A lysine on a strand near the start of the target is the most distinctive residue of this site: three aspartates from the antibody's light chain converge on it. The target is a chromodomain of human chromodomain-helicase-DNA-binding protein 2, and the binder is an antibody Fv, numbered sequentially along each chain.

Target sequence: ETIEKVLDSRLGKKGATGASTTVYAIEANGDPSGDFDTEKDEGEIQYLIKWKGWSYIHSTWESEESLQQQKVKGLKKLENFKKKEDEIKQWLG

Starting design: VH: QVQLVQSGAEVKKPGASVKVSCKASGYIIKRDLFNWMRQAPGQGLEWMGWILPENGGTTYADKFQGRVTFTLDTSISTAYMELSRLRSDDTAVYYCARSNLFLILFQYWGQGTLVTVSS VL: DVVMTQSPLSLPVTLGQPASISCRSSQSLVDDDGDSDLHWYLQKPGQSPQLLIYLVSSRASGVPDRFSGSGSGTDFTLKISRVEAEDVGVYYCMQGLQAPYTFGQGTKLEIK

This is the structural model for those sequences.
């Protein structure tokens, strides 16, 4: 699979990634990170990935580790996203 | 399914203000922007600016700076656009749309709100 | 500001025939990922605009494959291989690279 764009980041419930996080899966089964309690649950940084060849409703939340393990193409786009996110945060204060 | 429902049509006199609401429902990515566009009768689309729900930060197109204000009521997932000192060339359909913060494209649009400014 | 220029502005087409719409930007739309942030919308009569094509050539969900986009940098094209009655409306290109985000003037497609 190839990353088309990285759309967002979050602190999500560890393991709340992959196919269970598509719009379709969330509508059917609920958001697997929806009951995340930062005081009780282990968290991880997750990135919302728009996949090449798939519509936006098939986007998934992924950890960087998961993306590296899957050997996805386009990981440079994740690094570009991190830089852009940092710039936006500085601009917004 | 994401939906954006806007408030109803308004008729205003020159010099008045108008406040249009845009209520979002369905699954929503927290950092998605509320954008505002307008379209005068028979004319093209014009981006007015956006508001970021995460922190209330705004960007206004220069043309509207000083006359437009975007606000939020996050408790009811609703964005507002207020345009002041209305004049007849502000007559338009006003649209809200959601876009991602890092990829600006408008996947979800409200139904539009006609604002008519006439004396 | 990035100026988006469409041609033609009026496009009468016979049903079943192809249509082509050009969009030119006043500066490059290539972002840091190497993508061109050029998107196409269709506004059918009496409706809100709807996303048709994004990032030059990607079809939005539910968009028929008779719609295709191409181009890069500053020159972009939307093609409809066989125009159907439901394709009537105004087509807009838009740049999403930098604020203020700007639209072309629109191309009104109608059946002659």
């Amino acid at each position: 699979e190839t990353i088309e764009k990285v759309l967002d980041s979050r602190l999500g419930k560890k393991g709340a990634t992959g196919a269970s996080t598509t719009v379709y899966a969330i509508e059917a089964n609920g958001d697997p990170s929806g009951d995340f309690d930062t005081e009780k649950d282990e968290g991880e940084i997750q990135y919302l990935i728009k996949w090449k060849g798939w519509s936006y409703i098939h986007s998934t939340w992924e950890s960087e580790e998961s993306l590296q393990q899957q050997k996805v193409k386009g990981l440079k786009k994740l690094e570009n996203f991190k830089k852009k996110e940092d710039e936006i945060k500085q601009w917004l204060g | 399914q994401v939906q954006l429902v806007q408030s109803g049509a308004e008729v205003k006199k020159p010099g008045a203000s108008v406040k249009v609401s845009c209520k979002a429902s369905g699954y929503i990515i927290k950092r998605d922007l509320f954008n505002w566009m307008r379209q005068a009768p028979g004319q093209g689309l014009e981006w007015m600016g956006w508001i970021l729900p995460e922190n209330g930060g705004t960007t206004y197109a220069d043309k509207f700076q000083g006359r437009v204000t975007f606000t939020l009521d996050t408790s009811i997932s609703t964005a507002y656009m207020e345009l002041s000192r209305l004049r007849s060339d502000d007559t338009a359909v006003y649209y809200c749309a959601r876009s991602n913060l890092f990829l600006i494209l408008f996947q979800y649009w409200g139904q539009g709100t006609l604002v008519t400014v006439s004396s | 500001d990035v100026v988006m220029t469409q041609s033609p502005l009026s496009l009468p087409v016979t049903l079943g025939q192809p249509a082509s719409i050009s969009c030119r930007s006043s500066q490059s739309l290539v972002d840091d990922d190497g993508d061109s942030d050029l998107h196409w919308y269709l506004q059918k009569p009496g409706q809100s605009p709807q996303l048709l094509i994004y990032l030059v050539s990607s079809r939005a969900s539910g968009v028929p494959d008779r719609f295709s986009g191409s181009g890069s940098g500053t020159d972009f094209t939307l093609k409809i291989s066989r125009v159907e009655a439901e394709d009537v409306g105004v087509y807009y290109c838009m740049q999403g690279l930098q604020a203020p985000y700007t639209f072309g003037q629109g191309t009104k497609l109608e059946i002659k």

At the outset, light D31, D33 and D35 surround that lysine, target K5. Heavy CDR-H3 lies against target L7 and the helical face from F81 to I88, while CDR-H1 sits by target D8. Every structure here is predicted, and every effect comes from a computed assessment of the interface, not a measurement.

## Heavy Q107I

Heavy Q107, in CDR-H3, rests against target Y56. With isoleucine there, predicted binding is about the same. The new side chain meets the same tyrosine, which suggests that making this contact more hydrophobic offers little. The starting design stays.

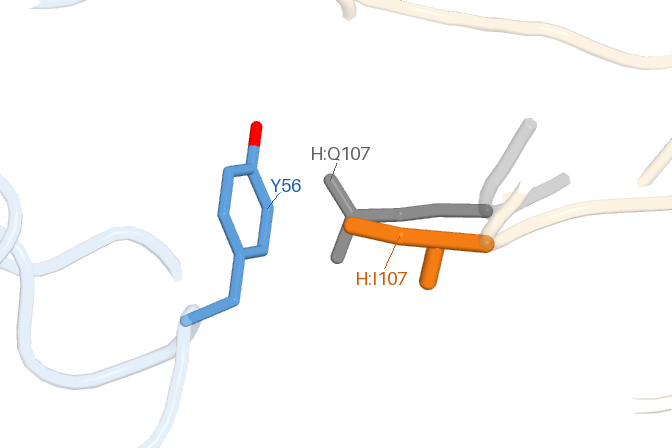
Heavy Q107I beside target Y56, with the old side chain gray, the new one orange and the target blue. Here and below, any dashes link polar atoms that lie close in one sampled model; the discussion ignores those that don't recur across predictions.

## Heavy I29T

In CDR-H1, heavy I29 lies against target D8 and L48. The threonine candidate is a better predicted binder and becomes the best design so far. T29 only grazes target D8, L48 and Y56, and neighbouring heavy K30 gains a salt bridge to D8. A small polar residue probably suits the edge of that carboxylate better than a hydrocarbon does.

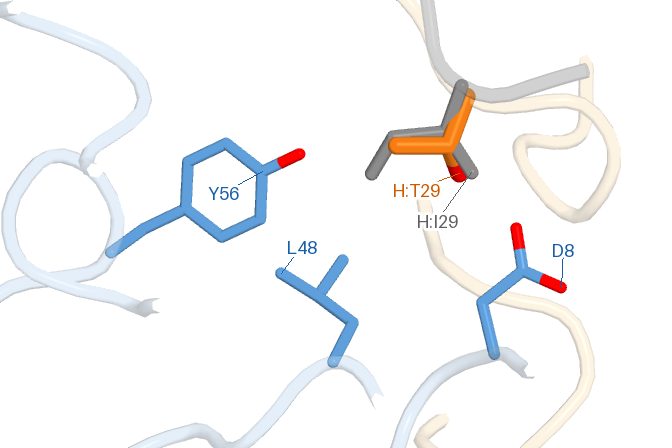
Heavy I29T with target D8, L48 and Y56.

## Heavy W50D/N100I

Heavy W50 in CDR-H2 contacts target W91, while heavy N100 in CDR-H3 sits against target L7 and hydrogen-bonds to its backbone. Changing both gives a far poorer predicted binder, and neither change is kept. Heavy D50 makes no lasting contact, and I100 touches target L7 and Y56 but cannot supply the hydrogen bond. Either loss could be responsible.

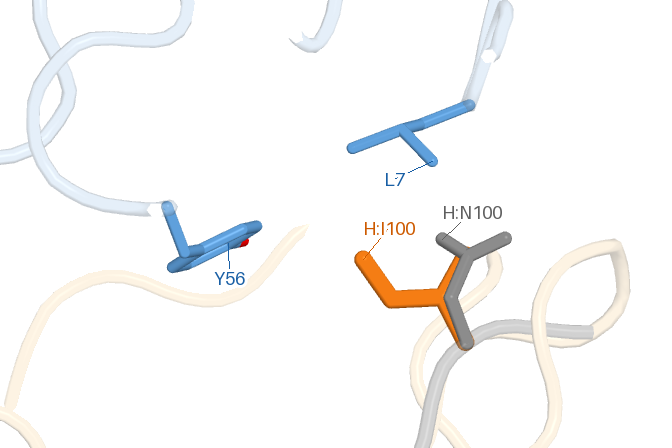
Heavy N100I with target L7 and Y56.

## Heavy T29V

Valine keeps the shape of heavy T29, which skims target D8, L48 and Y56, but exchanges its hydroxyl for a methyl. This candidate is predicted to bind worse, so threonine stays. V29 presses on target D8 and L48 as isoleucine does, and heavy Y27 loses its hold on target E27. The comparison points to polarity, more than size, as threonine's advantage.

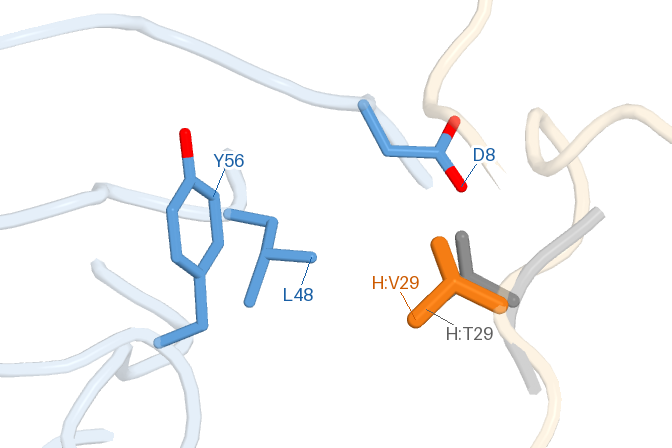
Heavy T29V among target D8, L48 and Y56.

## Heavy P53L/L105T

Neither heavy P53 in CDR-H2 nor heavy L105 in CDR-H3 touches the target consistently. Together the changes make a better predicted binder, and both are carried forward. The new residues also lack steady contacts, although light L55 now reaches target K5. The contacts do not really explain the gain; altered loop shape is possible, and neither change can be credited alone.

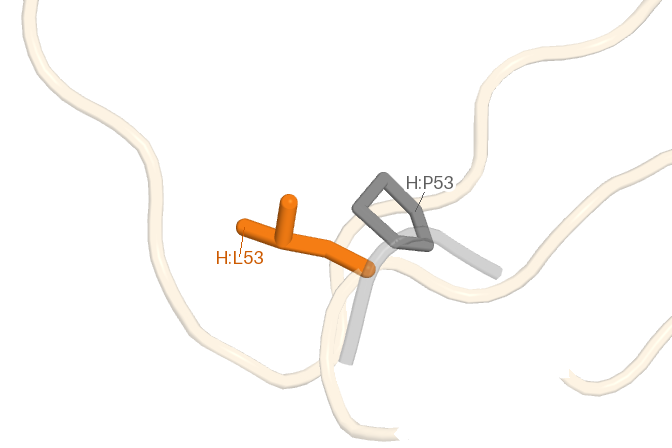
Heavy P53L, with no target residue near enough to draw.

## Light D37Y

Light D37, in CDR-L1, has no regular partner on the target. With tyrosine in its place, the candidate is predicted to bind far worse and is dropped. Y37 hydrogen-bonds to target K5, but heavy L103 loses that lysine, heavy F102 loses target K84, and heavy R31 comes near the like charge of target K89. The bulky ring seems to buy one bond by disturbing the wider interface.

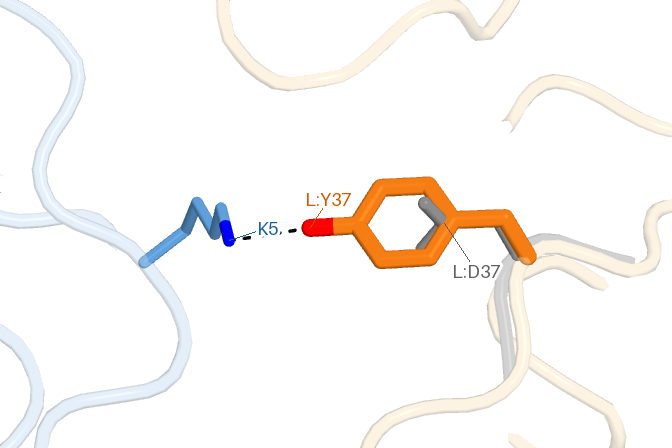
Light D37Y next to target K5.

## Heavy R31H

Heavy R31 in CDR-H1 lies along target D8 and E85, forming a salt bridge with the latter. Histidine makes a poorer predicted binder, so arginine remains. H31 hydrogen-bonds to E85, makes a backbone hydrogen bond with D8 and touches target F81. Meanwhile heavy K30 switches its salt bridge from D8 to E85, and heavy Y27 loses contacts with target V23 and E27. Two acidic target residues are probably better served by two positive side chains than by one.

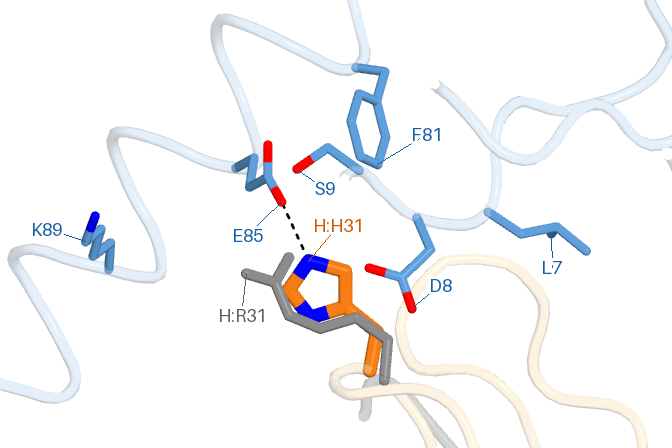
Heavy R31H with target residues including D8, F81 and E85.

## Heavy Q107E

In the best design so far, heavy Q107 has no persistent target contact. Glutamate leaves predicted binding essentially unchanged and is not adopted. It just brushes target Y56. Since both a hydrophobic and an acidic residue are tolerated, this position looks peripheral.

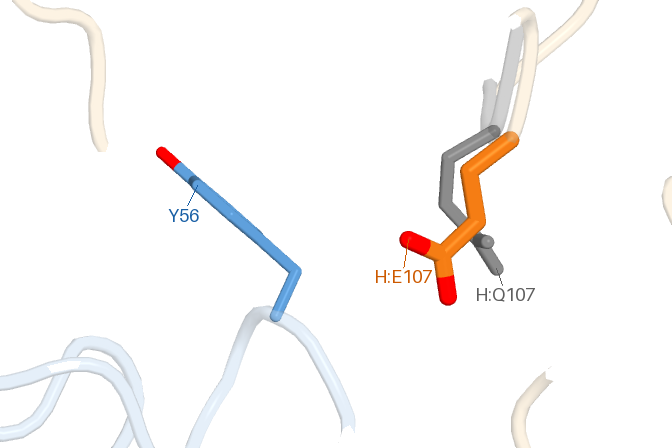
Heavy Q107E near target Y56.

## Heavy N55G/light S58N

Heavy N55 in CDR-H2 leans on target L92, and light S58 in CDR-L2 hydrogen-bonds to target E4. The double change is predicted to bind about equally well and is left behind. Heavy G55 gives up L92, light N58 keeps only a faint contact with E4, and heavy R98 gains a hydrogen bond to target Y56. The lost contacts may be minor, or the new one may offset them.

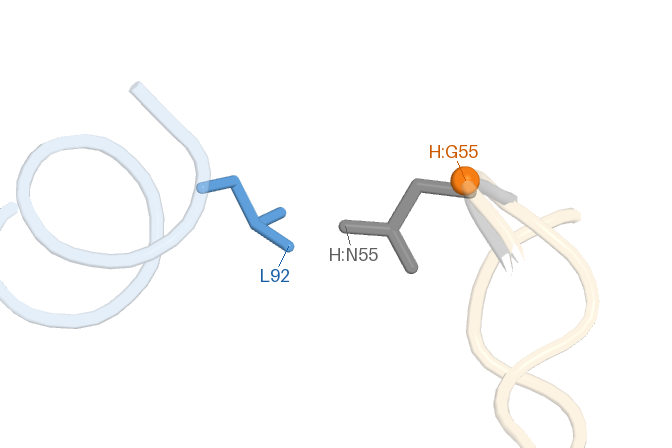
Heavy N55G beside target L92.

## Heavy N55M

Here heavy N55, still against target L92, becomes methionine. The result is a slightly better predicted binder, which takes over as the best design so far. M55 itself hardly reaches L92, but heavy L52 now settles against it. The small gain may come from this indirect hydrophobic packing.

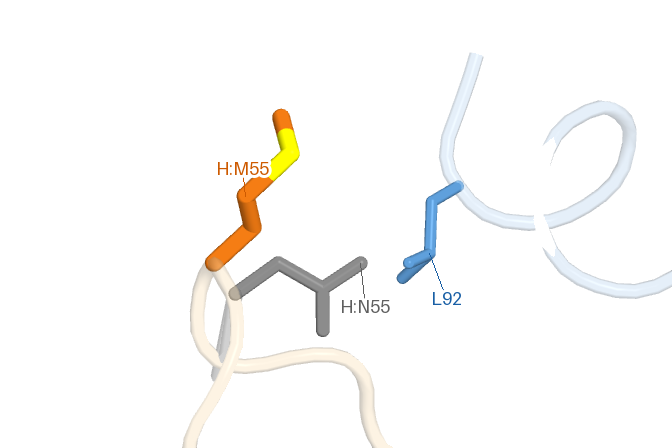
Heavy N55M beside target L92.

## Heavy G57V/light S61Y

Heavy G57 in CDR-H2 is in glancing contact with target W91 and L92, as light S61 in CDR-L2 is with target S55. Enlarging both yields a poorer predicted binder, which is set aside. Each new side chain engages its neighbours more fully, yet heavy L52 and E54 lose target L92 and heavy Y27 no longer rests on target E27. Bulk at one or both positions may displace existing contacts.

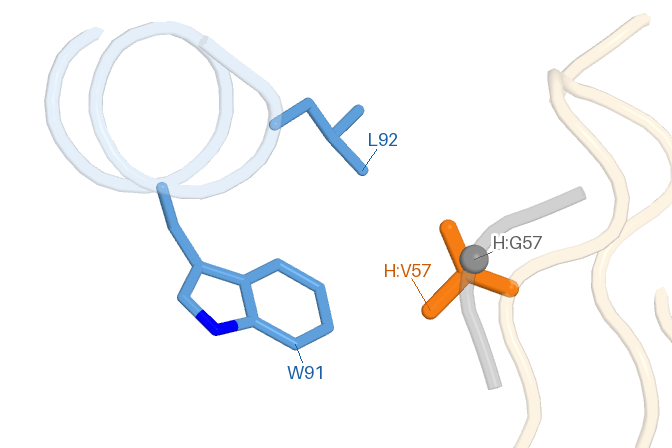
Heavy G57V with target W91 and L92.

## Heavy N100H

This candidate changes only heavy N100, the hydrogen-bond partner of the target L7 backbone. It is predicted to bind worse, and asparagine is retained. H100 lies against target L7 and Y56 without that bond, and heavy F102 loses contact with L7. The rigid ring probably fits this spot less well than the small amide.

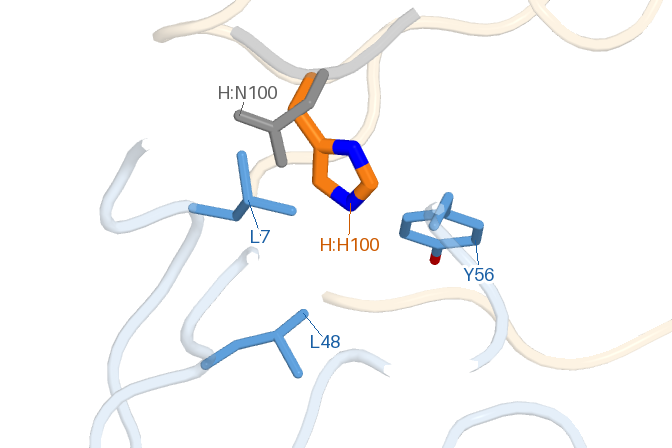
Heavy N100H among target L7, L48 and Y56.

## Heavy M55F/F102E

Heavy M55 grazes target L92, while heavy F102 in CDR-H3 nestles among target L7, F81, K84 and I88. The pair of changes makes a poorer predicted binder and is discarded. E102 keeps L7 and F81 and forms a salt bridge with K84, but both it and heavy L101 lose I88. Heavy F55 finds no steady partner, and heavy L52 and E54 come away from L92. A carboxylate on a largely hydrophobic patch is a plausible cost, though the CDR-H2 change may contribute.

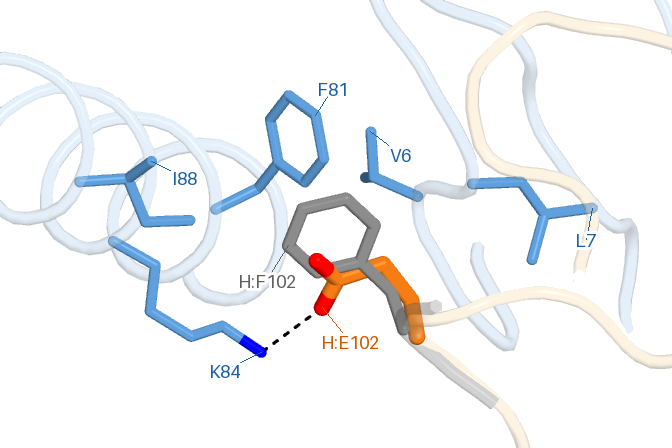
Heavy F102E with target V6, L7, F81, K84 and I88.

## Heavy N100M/F102L

Heavy N100 bonds to the target L7 backbone, and heavy F102 spans L7 and the helical face. With methionine and leucine there, predicted binding holds about level, and the best design so far stands. M100 contacts target L7 and Y56, while L102 keeps target F81, K84 and I88. Heavy L103 picks up L7, and heavy R31 and R98 gain hydrogen bonds. These additions may compensate for the missing asparagine bond, which is evidently not indispensable.

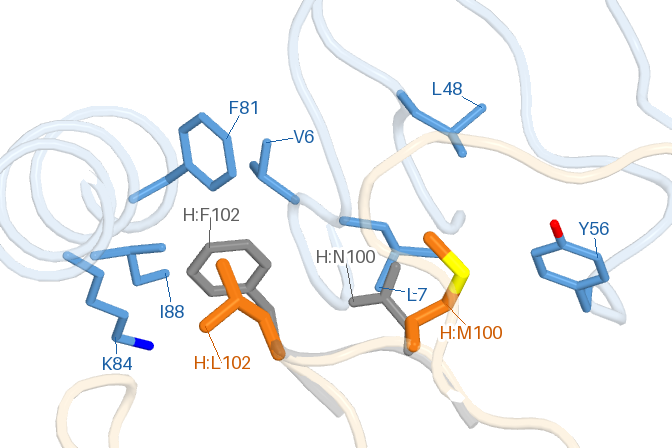
Heavy N100M/F102L with target residues including L7, Y56, F81, K84 and I88.

## What the target wants

The best design overall carries heavy I29T/P53L/N55M/L105T with an unchanged light chain. It is predicted to bind far better than the start, and its interface is modelled with confidence.

Final design: VH: QVQLVQSGAEVKKPGASVKVSCKASGYITKRDLFNWMRQAPGQGLEWMGWILLEMGGTTYADKFQGRVTFTLDTSISTAYMELSRLRSDDTAVYYCARSNLFLITFQYWGQGTLVTVSS VL: DVVMTQSPLSLPVTLGQPASISCRSSQSLVDDDGDSDLHWYLQKPGQSPQLLIYLVSSRASGVPDRFSGSGSGTDFTLKISRVEAEDVGVYYCMQGLQAPYTFGQGTKLEIK

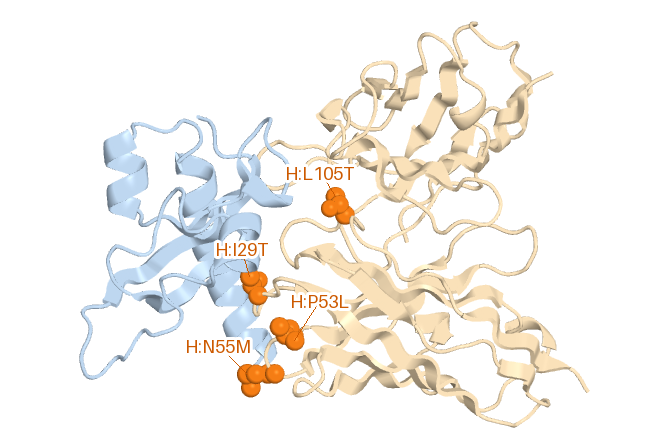
The final complex, with the target pale blue, the binder pale orange and the changed side chains as orange spheres.

Around target D8 and E85, the predictions favor a polar, positively charged CDR-H1. In the final model heavy T29 hydrogen-bonds to D8, heavy K30 pairs with D8, and heavy R31 pairs with E85. The opposite charge faces target K5 and K77, supplied by light D31, D33 and D35. Aromatic heavy Y27 covers target V23, I26 and E27, and heavy W50 meets target W91, although no candidate tests these acidic or aromatic residues alone.

At the centre, the predictions favor a hydrophobic side chain at heavy 102 against target F81 and I88, with asparagine at heavy 100 for the target L7 backbone; leucine at 102 with methionine at 100 does about as well. Away from the centre, they favor heavy L53 and T105 as a pair and, slightly, methionine at heavy 55, while heavy 107 is permissive.

They argue against valine or isoleucine at heavy 29, histidine at heavy 31 or 100, and tyrosine at light 37. With less certainty, because the changes come in pairs, they also disfavor acids at heavy 50 or 102 and extra bulk at heavy 57 or light 61.